Mutational analysis of an antibody Fv against a lyase family enzyme

The binder covers a surface of strands and loops, where acidic side chains lie beside an aromatic patch, on a catechol 2,3-dioxygenase-like lactoylglutathione lyase family enzyme from Alphaproteobacteria. All structures are computer models, and all binding effects are predicted from them rather than measured.

Target sequence: MKRAFTNILTDDVDGTASFYESLLGLRRSGDFGWFVLLAHPDMPAFELGVLDNSHETIPSGHDALPGGTMLTFVVDAVEAIHKTASELGVEIVQAPTDLSYGQRRVLLRDPNGTLVDVSAPIR

Starting Fv: VH: QVQLVQSGAEVKKPGASVKVSCKASGYTSTKNTAHWVRQAPGQGLEWMGYITVSIGLTKYAPRLQDRVTMTRDTSTSTVYMELSSLRSEDTAVYYCARQDKKTRLYWGQGTTVTVSS VL: DVVMTQSPLSLPVTLGQPASISCKSSQSVPKIKGLTMLNWFQQRPGQSPRRLIKWASKRDSGVPDRFSGSGSGTDFTLKISRVEAEDVGVYYCMQEGLFSWTFGQGTRLEIK

In silico complex, binder last:
């Protein structure tokens, strides 16, 4: 195996990419219009793809928006991201909450309905 | 049918600015990337940059970065390219190009900009 | 900086005969999701460019099958199996980089 990463299928590539850029500090490492590759400056192996669900390489009937998936990002503290999400009008599914497994989590929804778990260790 | 219609020809003096418009019709989505390409008389195609229509993110060719500005108006499906501090070597036909979500790349008819003293 | 070099720059062809245009990239052309990001364009006199070939070898919709593309890495070729009068114009290769487009200098095809 040489590479593995998730592609988010979407009808709004730039809006989806912007969500992850604005909230999680990801940056574009490639932009082809129908496909944007996201990276994080501090995590050189990390990749997240954003792929237009109408692109001709996607078979008919397989263009649905993401469902049944939660993306988790572990950060140092969730409060700044929660504040930015509020300012941008991002749907906040659950405000910052200390959970029994030792993480403080804010739960967001991306433009495609995907749950986004932003968590920090308690303490 | 997708159509890209650009603004009319312009004659400018050195040191002035020009703003070329490109209006799209027939798109089912406004969520695409618009590229600008120019062609000096008798010369080849030169990529100038792009703008993402939905969020206004821009990337410019390094050679033009200090003089080019691209903007968009999503309510009219129009993108703009403005080139400042014009020089005689900026005399060219300026094209916009936008990609259909599925397969096609559409070009405007071109806008001739002439820079003469 | 990527440089795309075409040869020949001028290509006089007898009607009905084949034509071949070479494009060389100074760096390997990107592969994105397995697709080689190399395109060929045609610009007829007085007209806007038109894409003929995408992904090095895939004809764009509505492009006649006498046009074909091939190549990989740094070396690419556009072929016209039988040149017709409407094929007169300038042909460009173009590489899609991570954030930018880079065109070759163009090849002028003329009927001799």
């Amino acid at each position: 195996m040489k590479r593995a990463f998730t592609n988010i299928l979407t009808d709004d590539v730039d809006g989806t990419a912007s969500f992850y850029e604005s909230l999680l500090g990801l940056r574009r490492s490639g932009d082809f219009g129908w496909f944007v590759l996201l990276a994080h400056p501090d995590m050189p192996a990390f990749e997240l793809g954003v792929l237009d669900n109408s692109h001709e390489t996607i078979p008919s009937g397989h263009d649905a928006l993401p469902g049944g998936t939660m993306l988790t990002f572990v950060v140092d503290a969730v409060e700044a991201i929660h504040k930015t999400a509020s300012e941008l009008g991002v749907e906040i599914v659950q405000a910052p909450t200390d959970l029994s497994y030792g993480q403080r989590r804010v739960l967001l929804r991306d433009p495609n309905g995907t749950l986004v778990d932003v968590s920090a260790p308690i303490r | 049918q997708v159509q890209l219609v650009q603004s009319g020809a312009e004659v400018k003096k050195p040191g002035a600015s020009v703003k070329v418009s490109c209006k799209a019709s027939g798109y089912t989505s406004t969520k695409n990337t618009a590229h600008w390409v120019r062609q000096a008389p008798g010369q080849g195609l030169e990529w100038m940059g792009y703008i993402t229509v939905s969020i206004g993110l821009t990337k410019y060719a390094p050679r033009l970065q200090d003089r080019v500005t691209m903007t968009r108006d999503t309510s009219t499906s129009t993108v703009y390219m403005e080139l400042s501090s014009l020089r005689s070597e900026d005399t060219a036909v300026y094209y916009c190009a936008r990609q259909d979500k599925k397969t096609r790349l559409y070009w405007g008819q071109g806008t001739t900009v002439t820079v003469s003293s | 900086d990527v440089v795309m070099t075409q040869s020949p720059l001028s290509l006089p062809v007898t009607l009905g005969q084949p034509a071949s245009i070479s494009c060389k990239s100074s760096q390997s052309v990107p592969k994105i999701k397995g697709l080689t990001m190399l395109n060929w364009f045609q610009q007829r006199p007085g007209q806007s460019p038109r894409r003929l070939i995408k992904w090095a070898s895939k004809r764009d919709s509505g492009v006649p099958d006498r046009f074909s593309g091939s190549g990989s890495g740094t070396d690419f070729t556009l072929k016209i199996s039988r040149v017709e009068a409407e094929d007169v114009g300038v042909y460009y290769c173009m590489q899609e980089g991570l954030f930018s487009w880079t065109f070759g200098q163009g090849t002028r095809l003329e009927i001799k």

Binder residues carry the prefix H: (heavy chain) or L: (light chain) and are numbered sequentially along each chain. Unprefixed residues belong to the target. Each variant is made from, and compared with, the incumbent, meaning the best design so far.

Variant 1. Arginine is put in place of H:Thr103, a CDR-H3 residue that grazes Glu56. Taken on its own, the mutation appears to disfavor predicted binding strongly, and the starting design remains the incumbent. No reliable pose emerges. Although a positive charge might suit the nearby glutamate, the site may lack room for so long a side chain.

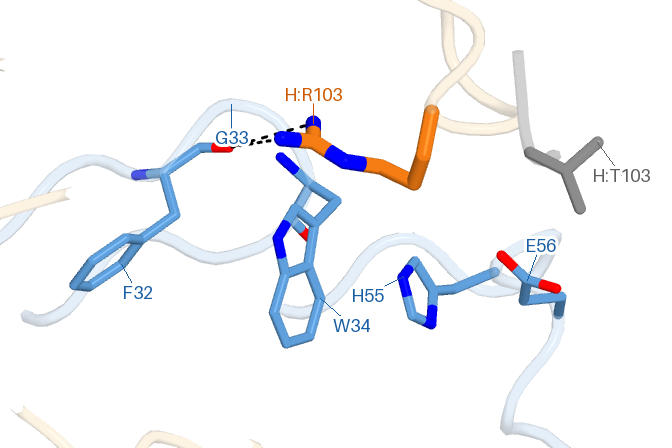
Arginine (orange) in place of H:Thr103 (gray), with target residues including Phe32, Trp34 and Glu56 in blue. These views use one predicted model apiece and draw its polar contacts as dashes; the description keeps to bonds found in a majority of the models.

Variant 2. Tyrosine stands in place of H:Ser54 in CDR-H2, which lightly touches Asp12, Asp14 and Gly15. Under this variant, interaction with the target is predicted to be disfavored, so serine stays. The binder's placement is uncertain, but a bulky ring plausibly fits this acidic spot less well than a small hydroxyl side chain.

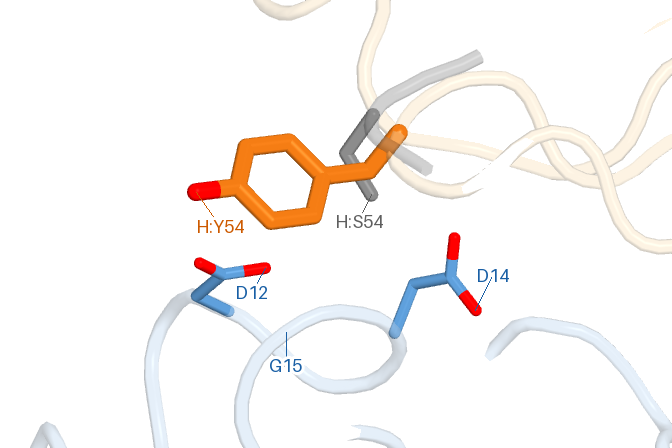
Tyrosine in place of H:Ser54, with target Asp12, Asp14 and Gly15.

Variant 3. Isoleucine is put in place of L:Phe99, whose ring extends from CDR-L3 to lie along Arg28, Ser29, Gly30 and Asp31. Where this mutation is made, computed affinity falls sharply, and phenylalanine is retained. The model gives no dependable contacts. A flat ring probably covers the strand around Gly30 in a way that a branched aliphatic group cannot.

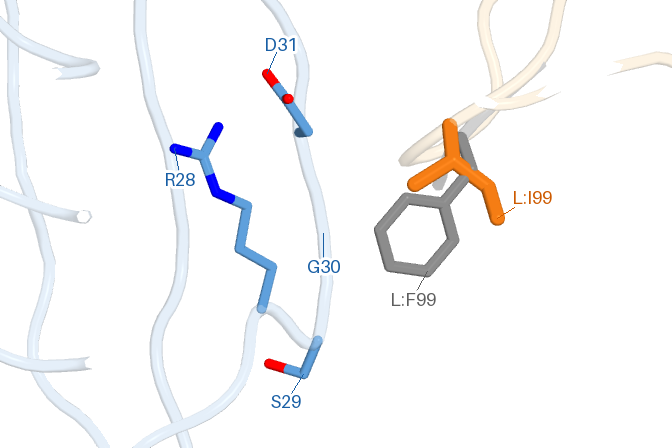
Isoleucine in place of L:Phe99, overlaid on the incumbent's pose, with target Arg28 through Asp31.

Variant 4. Isoleucine stands in place of L:Leu35, a CDR-L1 residue resting against Trp34. Predicted binding goes down, and the mutation is dropped. The resulting pose is too uncertain to interpret. Since the two residues match in size, the cost may come from branching closer to the backbone.

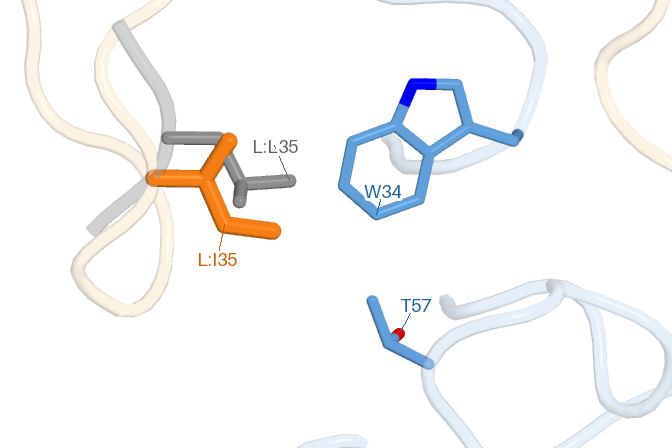
Isoleucine in place of L:Leu35, with target Trp34 and Thr57.

Variant 5. Asparagine is put in place of L:Lys54, a framework residue that forms a salt bridge with Glu56. By itself, this mutation is predicted to disfavor binding strongly, so lysine stays. No trustworthy pose is obtained. Asparagine is shorter and neutral, which makes loss of the charge pair the likely cause.

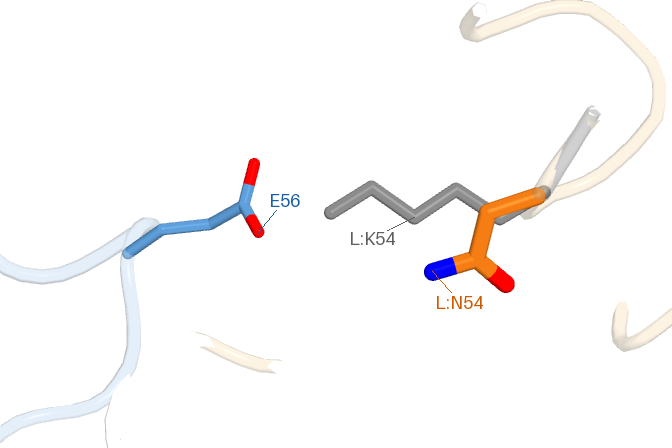
Asparagine in place of L:Lys54, overlaid on the incumbent's pose, with target Glu56.

Variant 6. Arginine stands in place of H:Lys101 in CDR-H3, which only brushes Asp11, Asp52, Ser54 and His55. Under this variant, interaction is predicted to be favored, and it becomes the incumbent. The arginine packs against Asp11, Asp52 and Ser54, forming a salt bridge with Asp52, a hydrogen bond to Asn53 and a backbone hydrogen bond to Ser54. Elsewhere, H:Ser54 gains a hydrogen bond to Asp14 and L:Ile32 reaches Trp34, while L:Lys33 loses contact with Leu51. Because the charge is unchanged, the benefit probably reflects the broad guanidinium group, which can engage several polar partners at once.

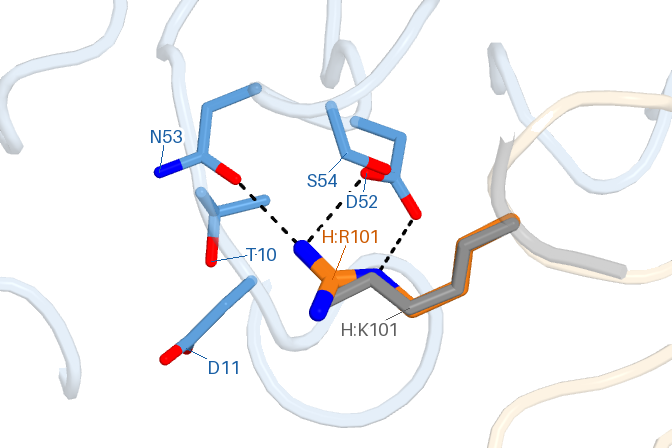
Arginine in place of H:Lys101, with target Asp11, Asp52, Asn53 and Ser54.

Variant 7. Histidine is put in place of H:Thr33, a CDR-H1 residue in marginal contact with Gly33. With this mutation, modelled affinity climbs steeply, and the variant takes over as incumbent. The histidine forms a hydrogen bond to Asp31 and lies against Asp31, Phe32 and Gly33. Meanwhile, H:Tyr50 gives up its own hydrogen bond to Asp31, and H:Thr52 no longer packs against Asp14. The imidazole seems to outweigh these losses by filling underused space while supplying a partner for the carboxylate.

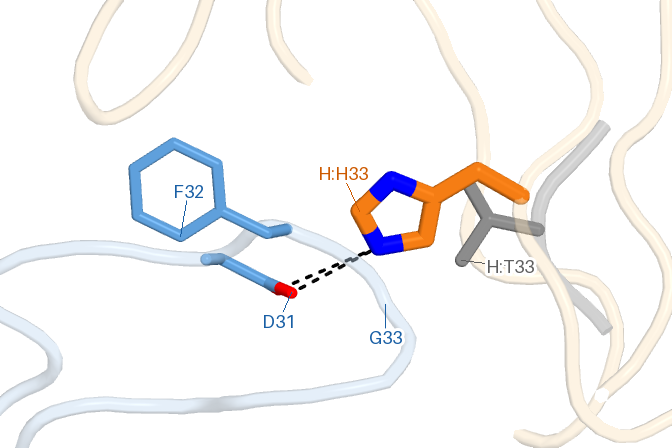
Histidine in place of H:Thr33, with target Asp31, Phe32 and Gly33.

Variant 8. Tyrosine stands in place of L:Phe99, which still covers Arg28 through Asp31. Computed binding goes down, and phenylalanine is kept. The tyrosine forms a hydrogen bond to the Arg28 backbone, but its packing shrinks to Ser29. Satisfying the hydroxyl may pull the ring off the strand. Together with variant 3, this suggests a need for an unsubstituted ring lying flat.

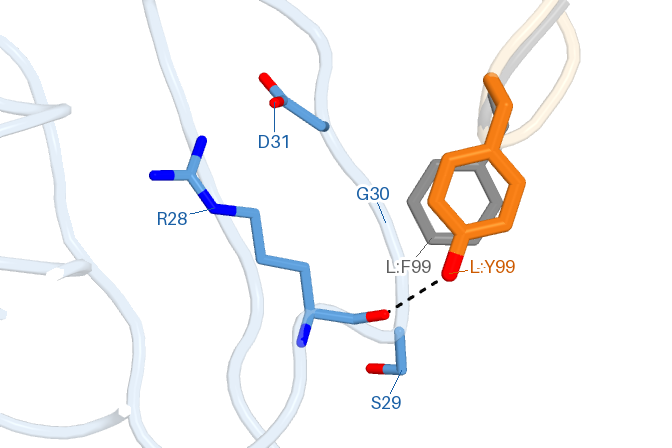
Tyrosine in place of L:Phe99, with target Arg28 through Asp31.

Variant 9. Valine is put in place of L:Ile32, a CDR-L1 residue that contacts Phe32, Trp34 and Phe35. Taken on its own, the mutation appears binding-neutral in the model, and the incumbent stands. Valine touches the same rings, although L:Leu35 loses its contact with Trp34. A slightly smaller branched side chain is apparently sufficient here.

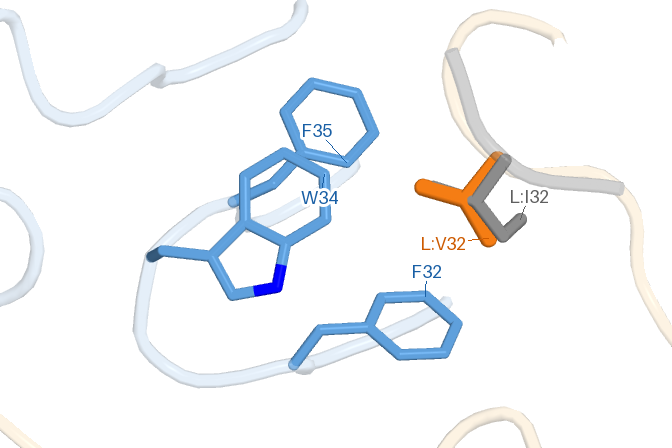
Valine in place of L:Ile32, with target Phe32, Trp34 and Phe35.

Variant 10. Aspartate stands in place of L:Glu96, a CDR-L3 residue lying against Phe32. Under this variant, interaction is expected to be disfavored, so glutamate stays. Aspartate still meets Phe32, while L:Leu35 parts from Trp34. That same loss carries no evident penalty in variant 9, so the contacts do not readily explain the result.

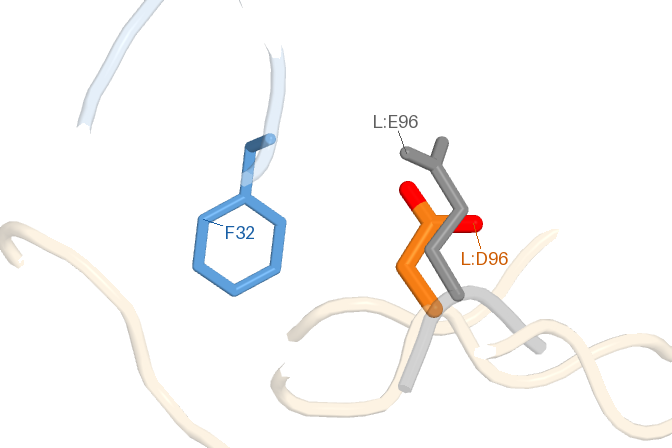
Aspartate in place of L:Glu96, with target Phe32.

Variant 11. Leucine is put in place of L:Lys33 in CDR-L1, which leans on Trp34 and Phe35. Where this mutation is made, predicted affinity climbs, and the variant becomes the incumbent. Leucine keeps those contacts, adds Phe5 and restores the contact with Leu51. This nonpolar cluster probably accommodates a compact hydrocarbon better than a flexible chain ending in a charge.

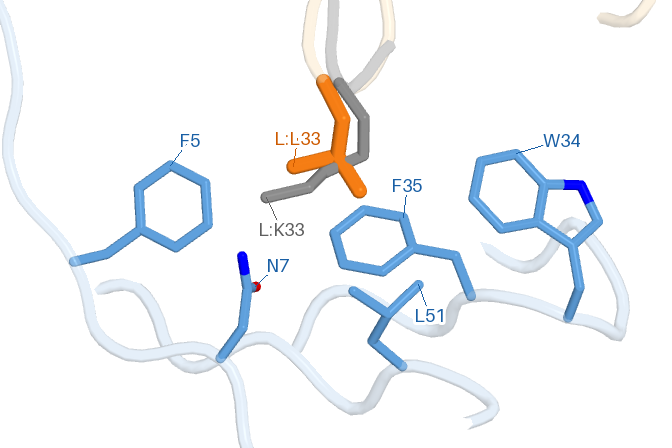
Leucine in place of L:Lys33, with target Phe5, Trp34, Phe35 and Leu51.

Variant 12. Glutamate stands in place of H:Leu57, a CDR-H2 residue that rests on Arg28. Predicted binding stays put, and the mutation is not carried forward. The glutamate makes no salt bridge with Arg28 and instead lies near the like-charged Glu21. Tolerance of this arrangement suggests that the position contributes little.

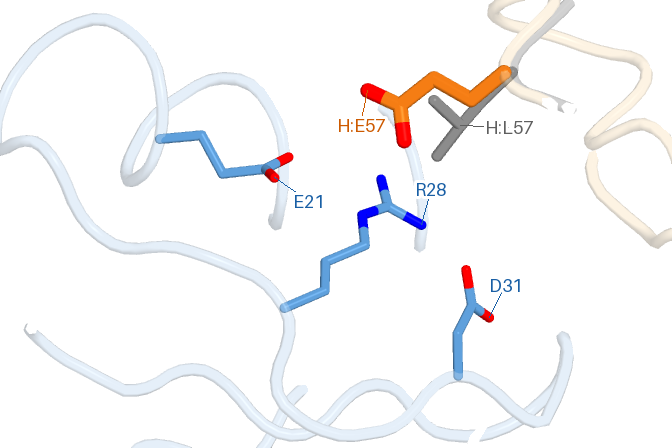
Glutamate in place of H:Leu57, with target Glu21, Arg28 and Asp31.

Variant 13. Isoleucine is put in place of L:Gly97 in CDR-L3, which scarcely reaches Phe32. In isolation, the mutation appears to disfavor modelled binding, and glycine is retained. Isoleucine engages Phe32 no better, and the adjacent L:Leu98 loses its packing on that ring, although H:Thr103 gains a hydrogen bond to Glu56. A branched residue may distort a loop that relies on the flexibility of glycine.

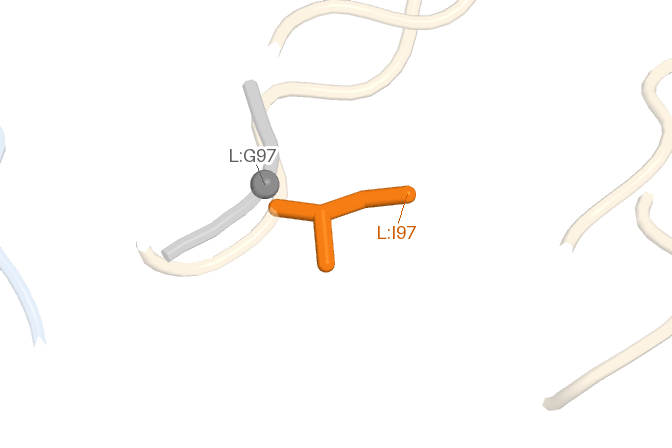
Isoleucine in place of L:Gly97, with no target residue near enough to be drawn.

Variant 14. Arginine stands in place of L:Lys58 in CDR-L2, which pairs with Glu56 in the starting design but only skims it in the incumbent. Under this variant, interaction is predicted to be essentially unaffected, so lysine stays. The arginine forms a salt bridge with Glu56, and H:Thr103 gains a hydrogen bond to the same residue. These bonds may add little because L:Lys54 already pairs with that carboxylate.

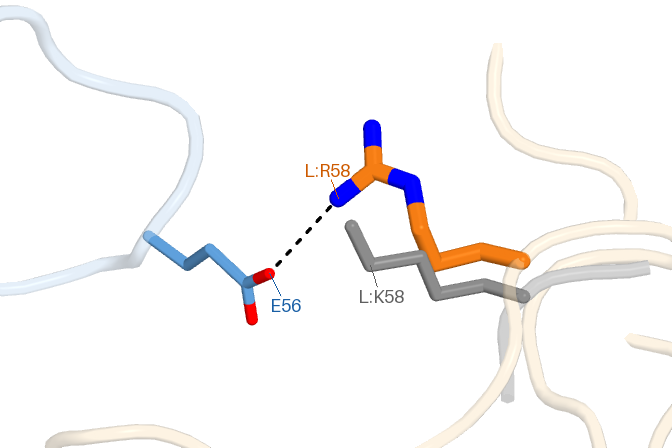
Arginine in place of L:Lys58, with target Glu56.

The best design overall is variant 11, which combines H:Arg101, H:His33 and L:Leu33. It is predicted to bind far better than the starting design, and its interface is modelled with confidence.

Final Fv: VH: QVQLVQSGAEVKKPGASVKVSCKASGYTSTKNHAHWVRQAPGQGLEWMGYITVSIGLTKYAPRLQDRVTMTRDTSTSTVYMELSSLRSEDTAVYYCARQDRKTRLYWGQGTTVTVSS VL: DVVMTQSPLSLPVTLGQPASISCKSSQSVPKILGLTMLNWFQQRPGQSPRRLIKWASKRDSGVPDRFSGSGSGTDFTLKISRVEAEDVGVYYCMQEGLFSWTFGQGTRLEIK

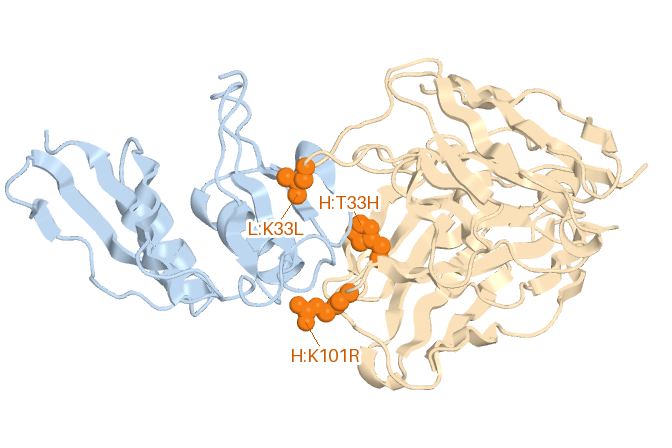
The final complex, with the target in pale blue, the binder in pale orange and the side chains that differ from the start as orange spheres.

The predictions favor a binder that gives the target's carboxylates well-fitted partners: arginine at H:101 for Asp52 and its adjoining loop, histidine at H:33 for Asp31, lysine at L:54 for Glu56, and a small serine at H:54 for Asp14. Over the aromatic patch of Phe32, Trp34 and Phe35, they favor aliphatic side chains, with leucine at L:33 and either isoleucine or valine at L:32. The stretch from Arg28 to Asp31 is best covered by phenylalanine at L:99, beside L:Leu98 and its backbone hydrogen bond to Asp31.

The predictions argue against arginine at H:103 and tyrosine at H:54, probably because of their bulk, and against isoleucine at L:35 or L:97. They also disfavor shortening L:Glu96, removing the charge of L:Lys54 and trading the packing of L:Phe99 for a hydrogen bond. A further salt bridge to Glu56 is expected to add little.